Editing a minibinder against a killer toxin Kp4 domain-containing protein

The target is a killer toxin Kp4 domain-containing protein from sordariomyceta.

Target sequence: MHSNTAITILIALAGIGSVSAKGINCEGAAGCSFAGTGIAKKLQGYINSASDSTWFNNGQQIACANGICAFFQGTGGGWGSDAKRLAADIVGHGCGVCGSAPFYYPNPNDISTYGEMTFNAVGKDCGVCLCSDPNCSDP

Starting minibinder: EQVVPITRAQLKQLKNSPAARAQGLRVARHLGLDEKDHHYLAPTADGNSVLIVANEDFTKATAYHLDGDTVKKVPVEFID

Predicted starting complex, target first:
Amino acid sequence: MHSNTAITILIALAGIGSVSAKGINCEGAAGCSFAGTGIAKKLQGYINSASDSTWFNNGQQIACANGICAFFQGTGGGWGSDAKRLAADIVGHGCGVCGSAPFYYPNPNDISTYGEMTFNAVGKDCGVCLCSDPNCSDP
Amino acid sequence: EQVVPITRAQLKQLKNSPAARAQGLRVARHLGLDEKDHHYLAPTADGNSVLIVANEDFTKATAYHLDGDTVKKVPVEFID
């Protein structure tokens, strides 16, 4: 006897509080200050090795270095091609370690609707690698 | 053997979400789907996402479950 497996959608309460549209920022948690230099470019390098067609879920760690990870937040998720574009935007803005770029930077900058990509400190990272890479080295 | 159960109220909520519509269209374009259908992206309880593709009057729908490098077409079951 087998029952079908349900894939249950989550209808989150639509956010009524709209965040003011902003461009890229280089802010992050306290761990950003202890990660070292060149972390944003290192993350960009790992992200550029990802497949353009890989889907990364909202909140899924894409790449990490020294406790700093790249991931989508706000809504939806994104493809590897989105991650590459937004990583280039964060690095190109001049962020050295942490930072965030609205998903459709430079327009629209509405992260409450479209989300963003962020480089930020996490409690437990996947290593120093693209997180999906089977050759990911342990820290 | 997988299904996406949905109510028409839930589908209407997705229709009324600019994020669900914008991300739905973006995913549909990436997958090469017909842009004339209505596309909505929704997160799933398993930590993944589905693209819901529906006709205008919400009498027919199908889904695409997105899990890393895997995209599976999954039937939608209207449960209302």
């Amino acid at each position: 006897m087998h029952s079908n497996t349900a894939i249950t959608i989550l209808i989150a309460l639509a956010g009524i509080g709209s965040v003011s549209a902003k461009g890229i920022n280089c802010e992050g948690a306290a761990g950003c200050s202890f990660a070292g230099t060149g972390i944003a470019k290192k993350l960009q390098g790992y992200i550029n090795s990802a497949s353009d067609s890989t889907w990364f879920n909202n909140g899924q760690q894409i790449a990490c270095a020294n406790g700093i990870c790249a991931f989508f937040q706000g809504t939806g998720g994104g493809w590897g091609s989105d991650a590459k574009r937004l990583a280039a935007d964060i690095v190109g803005h001049g962020c050295g370690v942490c930072g965030s770029a609205p998903f459709y930077y430079p327009n629209p900058n509405d992260i409450s609707t479209y989300g963003e990509m962020t480089f930020n400190a996490v409690g437990k990272d996947c290593g120093v690698c693209l997180c999906s890479d089977p050759n990911c080295s342990d820290p | 053997e997988q299904v996406v159960p949905i109510t028409r109220a839930q589908l209407k909520q997705l229709k009324n979400s600019p994020a669900a519509r914008a991300q739905g269209l973006r995913v549909a374009r990436h997958l090469g789907l017909d842009e004339k259908d209505h596309h909505y992206l929704a997160p799933t309880a398993d930590g993944n996402s589905v693209l819901i593709v529906a006709n205008e009057d919400f009498t027919k729908a199908t889904a695409y479950h997105l899990d890393g490098d895997t995209v599976k077409k999954v039937p939608v079951e209207f449960i209302d």

All structures here, and all verdicts on whether an edit strengthens, weakens or preserves binding, are computed rather than measured.

1. The first mutant combines p.Val4Lys, p.Ala19Lys and p.Val27Leu, and its predicted binding is weaker than that of the starting design. The edits add positive charges to the binder's first strand and second helix and enlarge a hydrophobic side chain in that helix. Neither sequence can be placed reliably on the target, so no contacts explain the decline. The starting sequence remains the working design.

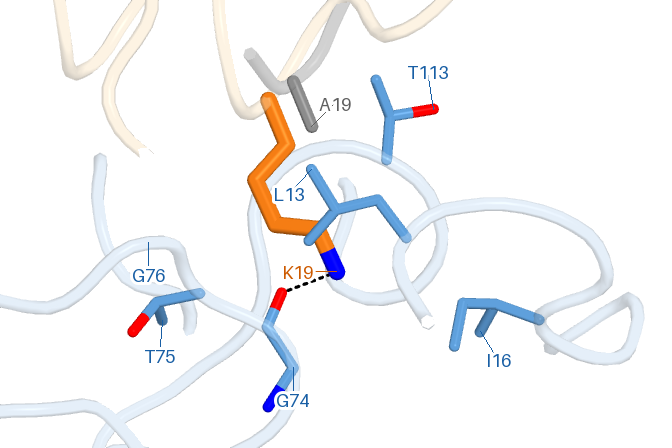
The site of p.Ala19Lys, with the old side chain in gray, the new one in orange and target residues, including Thr75, Gly76 and Thr113, in blue. Each close-up shows one of several predicted models, with close polar atoms joined by dashes; some don't hold up in repeat predictions, and the text doesn't count them.

2. Computation places the mutant with p.Val3Ile, p.Gln10Lys and p.Asp69Glu about level with the working design. Two edits lengthen loop side chains without changing their character, and the lysine adds a charge to the binder's first helix. The position on the target is still uncertain, and none of the three is kept.

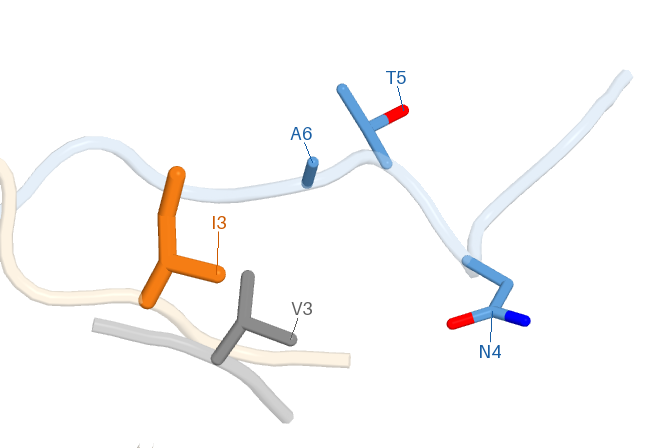
The site of p.Val3Ile, with target Asn4, Thr5 and Ala6.

3. Under p.Ala45Glu, the interface is predicted to become neither stronger nor weaker. Replacing a methyl group with an acidic side chain in this binder loop does not settle the complex into a dependable arrangement. Ala45 stays.

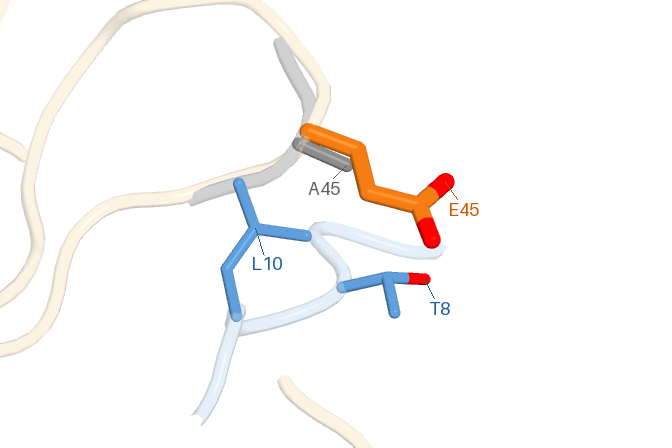
The site of p.Ala45Glu, with target Thr8 and Leu10.

4. Should p.Pro43Glu be adopted, the target is expected to be held far more tightly. A well-defined complex now appears, in which Glu43, in the binder's second strand, forms a backbone-to-backbone hydrogen bond with target Leu10 and rests against target Gly76. Proline has no amide hydrogen to donate and fits poorly into most strands. The gain may therefore owe more to freeing the backbone for pairing than to adding a negative charge. This mutant becomes the working design.

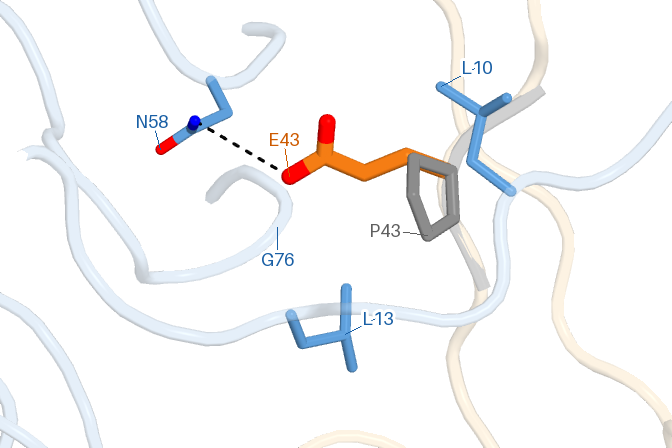
The site of p.Pro43Glu, with target Leu10, Leu13, Asn58 and Gly76.

5. Predicted binding after p.Gln23Tyr is much weaker. In the binder's second helix, Gln23 hydrogen-bonds to target Tyr104 and to the backbone of target Thr75, and it packs against target Phe103 and Tyr104. Tyrosine gives up both bonds. It lies against target Thr75, Gly76, Phe103 and Tyr114 and bonds to the Tyr114 backbone, while binder Glu43 loses touch with target Gly76. The long, rigid side chain may be too large to sit here without displacing its neighbors, and the edit is dropped.

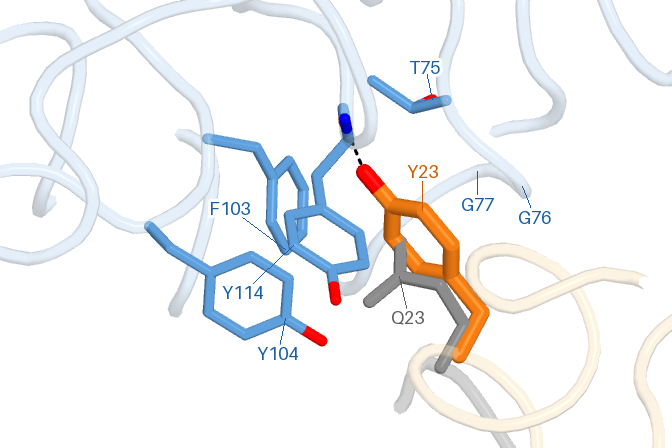
The site of p.Gln23Tyr, with target Thr75, Gly76, Phe103, Tyr104 and Tyr114.

6. Modelling puts p.Leu31Tyr above the working design. Both side chains, farther along the binder's second helix, pack against target Trp79, and an aromatic ring is a reasonable partner for tryptophan. The contact changes lie elsewhere on the helix. Binder Ala19 gains target Thr75 and Thr113, binder Gln23 trades target Phe103 for Gly76, and binder Ala22 loses its packing and hydrogen bond with target Tyr104. The benefit may come from a reseating of the helix as much as from the ring itself. Tyr31 enters the working design.

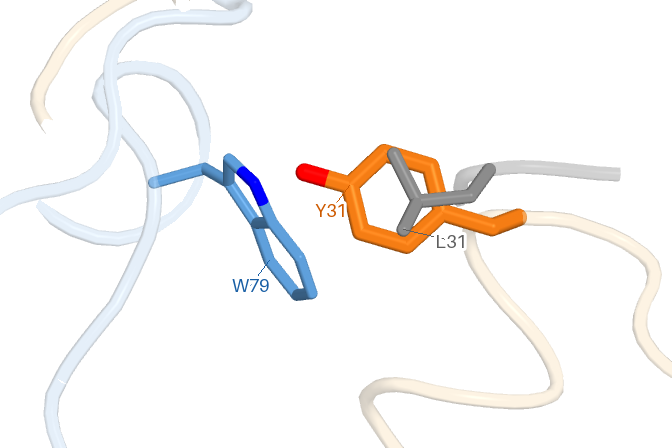
The site of p.Leu31Tyr, with target Trp79.

7. With p.Gly47Ser, p.Ser49Gln and p.Ile52Thr together, the modelled interface becomes far weaker. All three lie in the binder's third strand. Beforehand, the Gly47 backbone hydrogen-bonds to target Asn57, Ser49 bonds to target Trp55 and Asn57 and packs on the tryptophan, and Ile52 has no lasting contact. The mutant cannot be placed reliably. Larger side chains may crowd this close polar fit, or threonine may support the binder's fold less well, but the effects cannot be separated. All three edits are discarded.

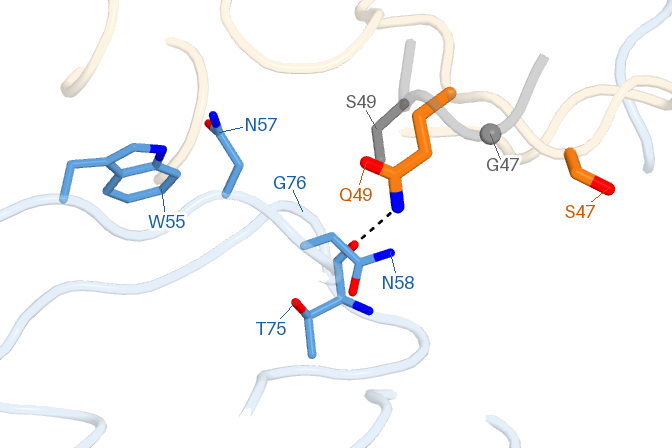
The sites of p.Ser49Gln and p.Gly47Ser, with target Trp55, Asn57, Asn58, Thr75 and Gly76.

8. If p.Ser17Asp is adopted, the target is predicted to be held more weakly. The position lies in the loop leading into the binder's second helix, and neither serine nor aspartate touches the target consistently. The contacts do not account for the loss, and Ser17 stays.

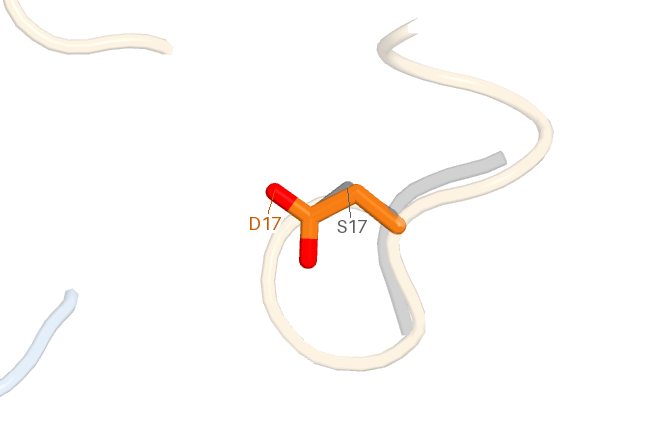
The site of p.Ser17Asp, with no target residue near enough to be drawn.

9. Computed binding after p.Ala22Leu, p.Gln23His and p.Tyr31Leu is stronger. All three lie in the binder's second helix. Ala22 touches only target Tyr114, whereas Leu22 reaches both Tyr104 and Tyr114. His23 keeps the glutamine's hydrogen bond to the target Tyr114 backbone, exchanges the one to the Thr75 backbone for one to Tyr104, and packs against Thr75, Phe103, Tyr104 and Tyr114 in place of Gly76. The restored Leu31 still meets target Trp79.

Elsewhere, binder Arg26 gains target Tyr104 but loses a bond to the Gly77 backbone, binder Glu43 gains target Leu13 and Gly76, and binder Ala19 leaves target Thr75 and Thr113. A hydrophobic side chain beside a small polar ring plausibly suits this aromatic patch, although this mutant alone cannot divide the credit. All three edits pass into the working design.

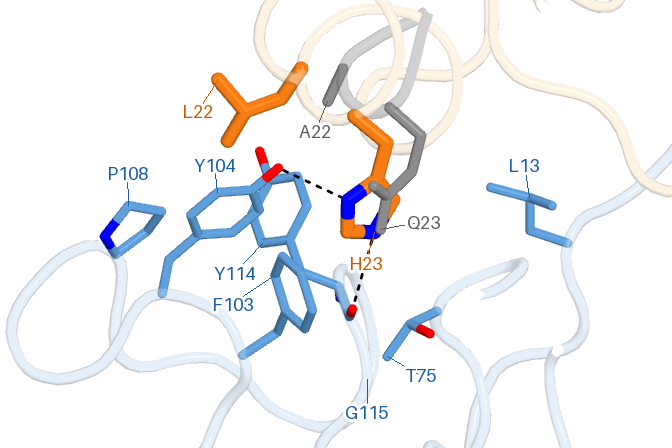
The sites of p.Gln23His and p.Ala22Leu, with target Thr75, Phe103, Tyr104 and Tyr114 among the residues drawn.

10. The calculation ranks p.Leu66Phe below the working design. Leu66, in the binder's fourth strand, packs against target Trp55. Phenylalanine keeps this contact and adds target Trp79, and the backbone of binder Leu22 gains a hydrogen bond to target Tyr104. These additions do not explain a decline, though a rigid ring may fit beside the tryptophans less comfortably than leucine does. Leu66 is retained.

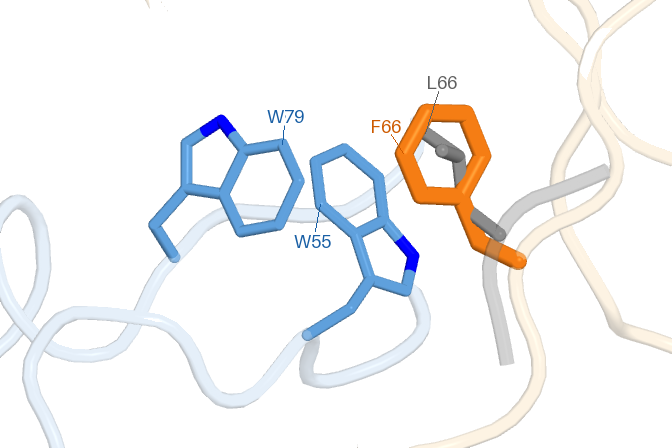
The site of p.Leu66Phe, with target Trp55 and Trp79.

11. Under p.Ala45Met, the interface is expected to stay about as strong. Binder Ala45 pairs with target Thr8 through a hydrogen bond between their backbones. Methionine preserves the bond and adds packing against target Thr8 and Leu10, with no evident return. The backbone seems to do the useful work in this loop, and the edit is not kept.

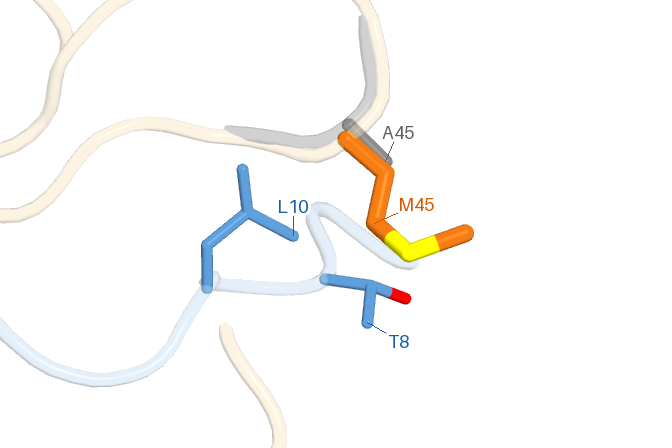
The site of p.Ala45Met, with target Thr8 and Leu10.

12. Should p.Gln10Val, p.His23Trp and p.Leu31Val be adopted, the predicted hold on the target is far weaker. The mutant has no dependable placement, and each edit disturbs an existing contact. In the binder, Gln10 lies against target Ile9 and Ile11, His23 sits in the aromatic patch, and Leu31 meets target Trp79. The valines shorten two of these side chains, while tryptophan greatly enlarges the third. Crowding at position 23 would agree with the tyrosine result in mutant 5, but any of the edits could contribute. None is carried forward.

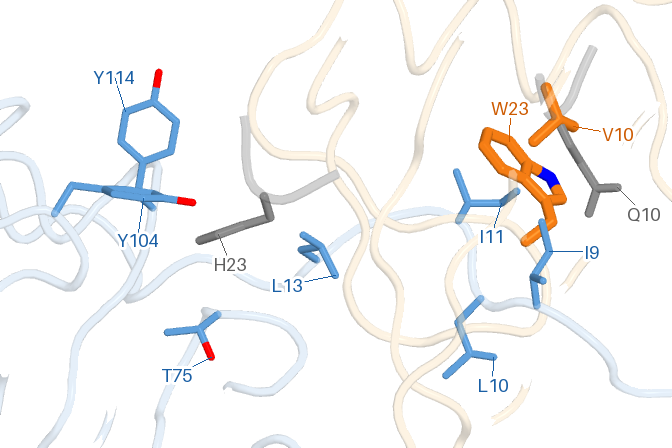
The sites of p.His23Trp and p.Gln10Val, with the mutant laid onto the working design's pose beside target Ile9, Ile11, Thr75, Tyr104 and Tyr114.

13. Binding after p.Leu22Met, p.Leu41Asp and p.Ser49Gly is predicted to be much weaker. In the working design, Leu22 packs against target Tyr104 and Tyr114, and Leu41, in the second strand, against target Trp55 and Gly76. Binder Ser49 also rests on target Trp55 and hydrogen-bonds to it and to the Gly76 backbone. The mutant no longer settles into a clear complex. Aspartate puts a charge into a hydrophobic contact and glycine removes a bonding hydroxyl, so both are likelier suspects than the conservative methionine, though neither is tested alone. The working design is unchanged.

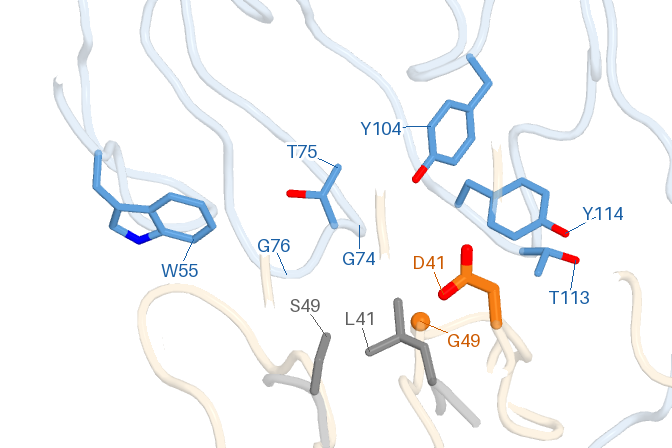
The sites of p.Leu41Asp and p.Ser49Gly, with target Trp55, Gly74, Thr75 and Gly76 among the residues drawn.

14. Modelled on its own, p.Val3Ile comes out about level with the working design. Near the binder's amino terminus, either residue touches target Asn4 and forms backbone hydrogen bonds with the backbones of target Thr5 and Ile7. An extra carbon apparently matters little to a contact made mostly by the main chain. Val3 stays.

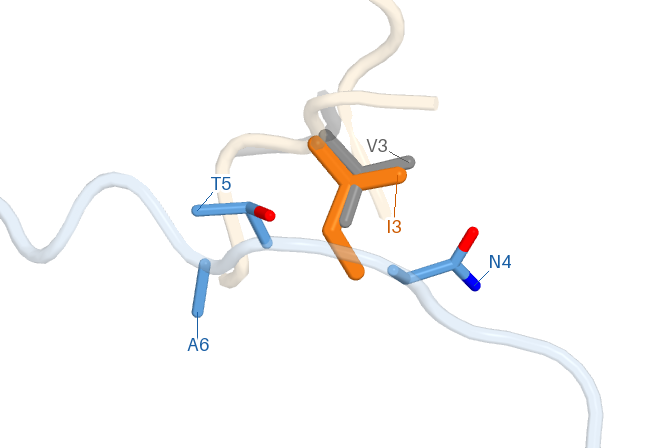
The site of p.Val3Ile, with target Asn4, Thr5 and Ala6.

15. Under p.Glu43Tyr, p.Asn48Ser and p.Leu66Trp, the computed interface becomes far weaker. Binder Tyr43 keeps the backbone bond to target Leu10 and the contact with Gly76 but loses Leu13. In the third strand, the shorter Ser48 only grazes target Asn57, to which Asn48 hydrogen-bonds. Binder Trp66 reaches target Trp79 as well as Trp55, as phenylalanine does in mutant 10.

The disturbance spreads. Binder His23, Leu41 and Thr44 lose their packing with target Tyr114, Trp55 and Ile7, respectively, while binder Pro18, Arg26 and Val50 gain contacts with target Tyr114, Gly77 and Ile9. Two bulky rings and a lost hydrogen bond may together unseat the binder, but no single edit can be blamed. All are dropped.

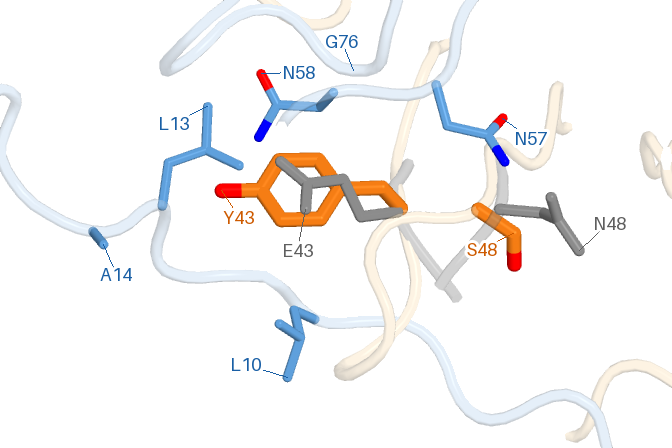
The sites of p.Glu43Tyr and p.Asn48Ser, with target Leu10, Leu13, Asn57, Asn58 and Gly76.

16. If p.His23Gln is adopted, the target is expected to be held far more weakly. This reversion isolates one edit from mutant 9. Binder Gln23 still touches target Phe103 and hydrogen-bonds to Tyr104, and it adds a bond to the Thr75 backbone. However, it loses the histidine's packing against target Thr75, Tyr104 and Tyr114, along with the bond to the Tyr114 backbone. Since tyrosine also fares badly here, the site appears to favor a compact ring that can pack and hydrogen-bond at once. His23 is retained.

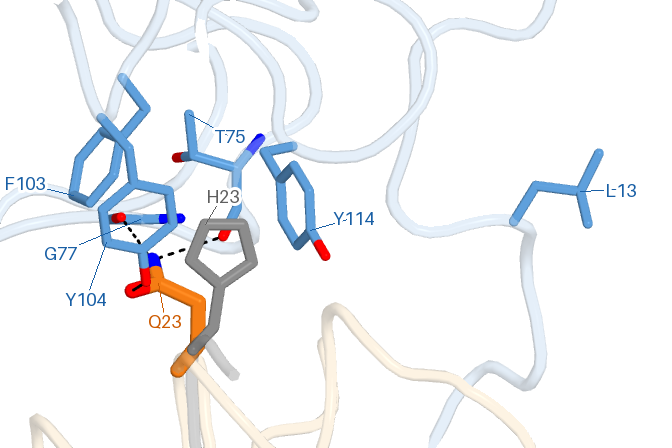
The site of p.His23Gln, with target Thr75, Phe103, Tyr104 and Tyr114 among the residues drawn.

17. Predicted binding after p.Ala45Leu is about the same. Like methionine, leucine in this binder loop keeps the backbone bond to target Thr8 and adds packing against target Thr8 and Leu10. Two hydrophobic replacements thus make extra contact without clear benefit, which suggests that the side chain matters little here. Ala45 stays.

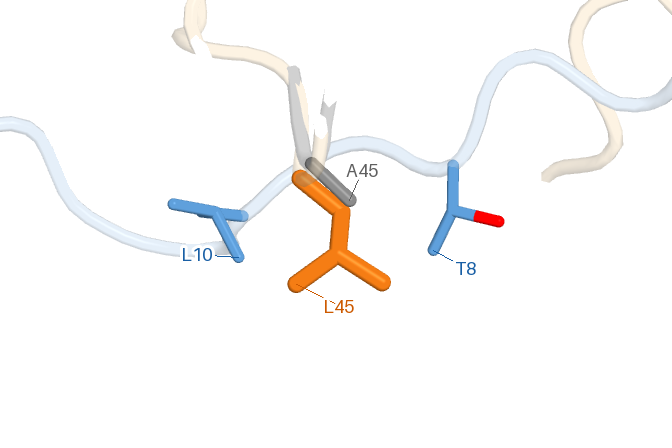
The site of p.Ala45Leu, with target Thr8 and Leu10.

18. Computation places p.Leu41Ile below the working design. Binder Leu41 spans target Trp55 and Gly76, whereas isoleucine, which branches closer to the backbone, touches only Trp55. Binder His23 also loses its packing against target Tyr114, though it gains a bond to the Thr75 backbone, and binder Pro18 and Asn48 come to rest on target Tyr114 and Asn57, respectively. The two side chains are equal in size and similarly hydrophobic, so shape is the likely cause. Leu41 is retained.

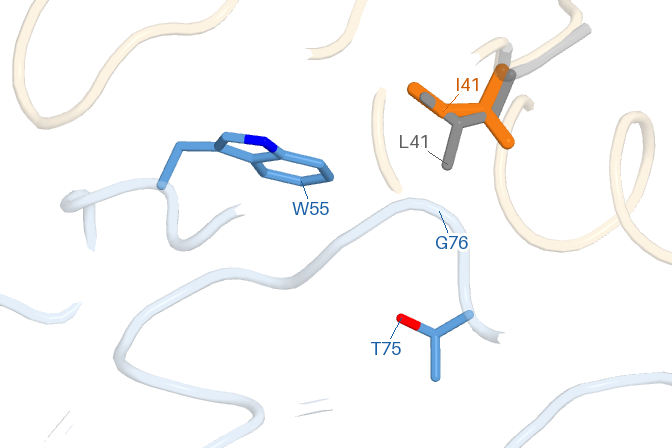
The site of p.Leu41Ile, with target Trp55, Thr75 and Gly76.

19. Under p.Val71Trp, the interface is predicted to become weaker. Val71, in the binder's fifth strand, only brushes target Trp79, while the new tryptophan packs against target Trp55. Target Trp79 exchanges binder Leu31 for Arg26 and Val27, target Tyr114 exchanges packing with binder His23 for Pro18, and binder Glu43 loses target Gly76. The large ring seems to make its contact at the expense of the surrounding fit, and the edit is dropped.

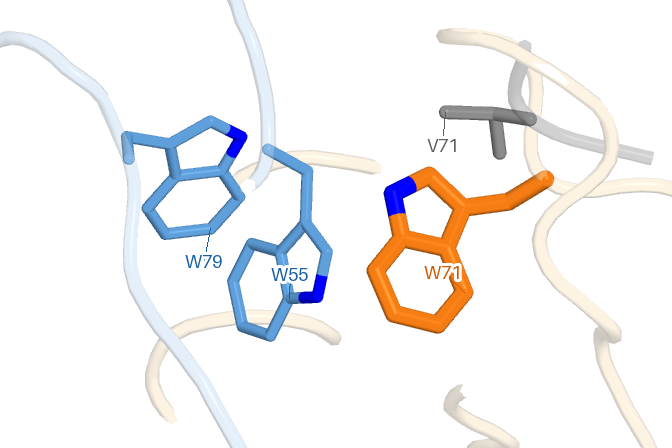
The site of p.Val71Trp, with target Trp55 and Trp79.

The best design overall is mutant 9, which has a confidently modelled interface and far stronger predicted binding than the start. It differs from the starting sequence by p.Ala22Leu, p.Gln23His and p.Pro43Glu.

Final minibinder: EQVVPITRAQLKQLKNSPAARLHGLRVARHLGLDEKDHHYLAETADGNSVLIVANEDFTKATAYHLDGDTVKKVPVEFID

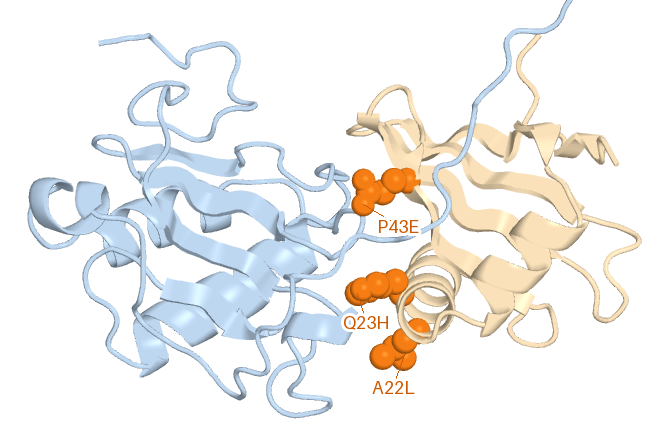
The whole final complex, with the target in pale blue, the binder in pale orange and the side chains that differ from the start as orange spheres.

The predictions favor a binder that engages three parts of this target. The first is the extended segment near the target's amino terminus, from Thr5 to Leu10, which pairs with the binder's backbone at positions 1, 3, 43 and 45. Position 43 does far better with glutamate than with proline, probably because its backbone is free to bond. Larger hydrophobic side chains at positions 3 and 45 bring no clear gain.

The second is the aromatic patch of target Phe103, Tyr104 and Tyr114. It favors histidine at binder position 23 over glutamine, and the larger rings tried there are best avoided. Beside it, binder Leu22 supplies hydrophobic packing and binder Arg26 forms a salt bridge with target Asp82, although neither contribution is tested alone.

The third is the surface around target Trp55, Asn57, Gly76 and Trp79. Here the models favor leucine at binder positions 41 and 66, and either leucine or tyrosine at 31 can meet Trp79. Binder Gly47, Asn48 and Ser49 supply hydrogen bonds and are prudent to keep, though they are changed only in combination with other edits. The predictions discourage isoleucine at 41, aspartate at 17 and aromatic bulk at 66 or 71. Across the interface, they favor side chains that preserve the neighboring fit over those that merely touch more of the target.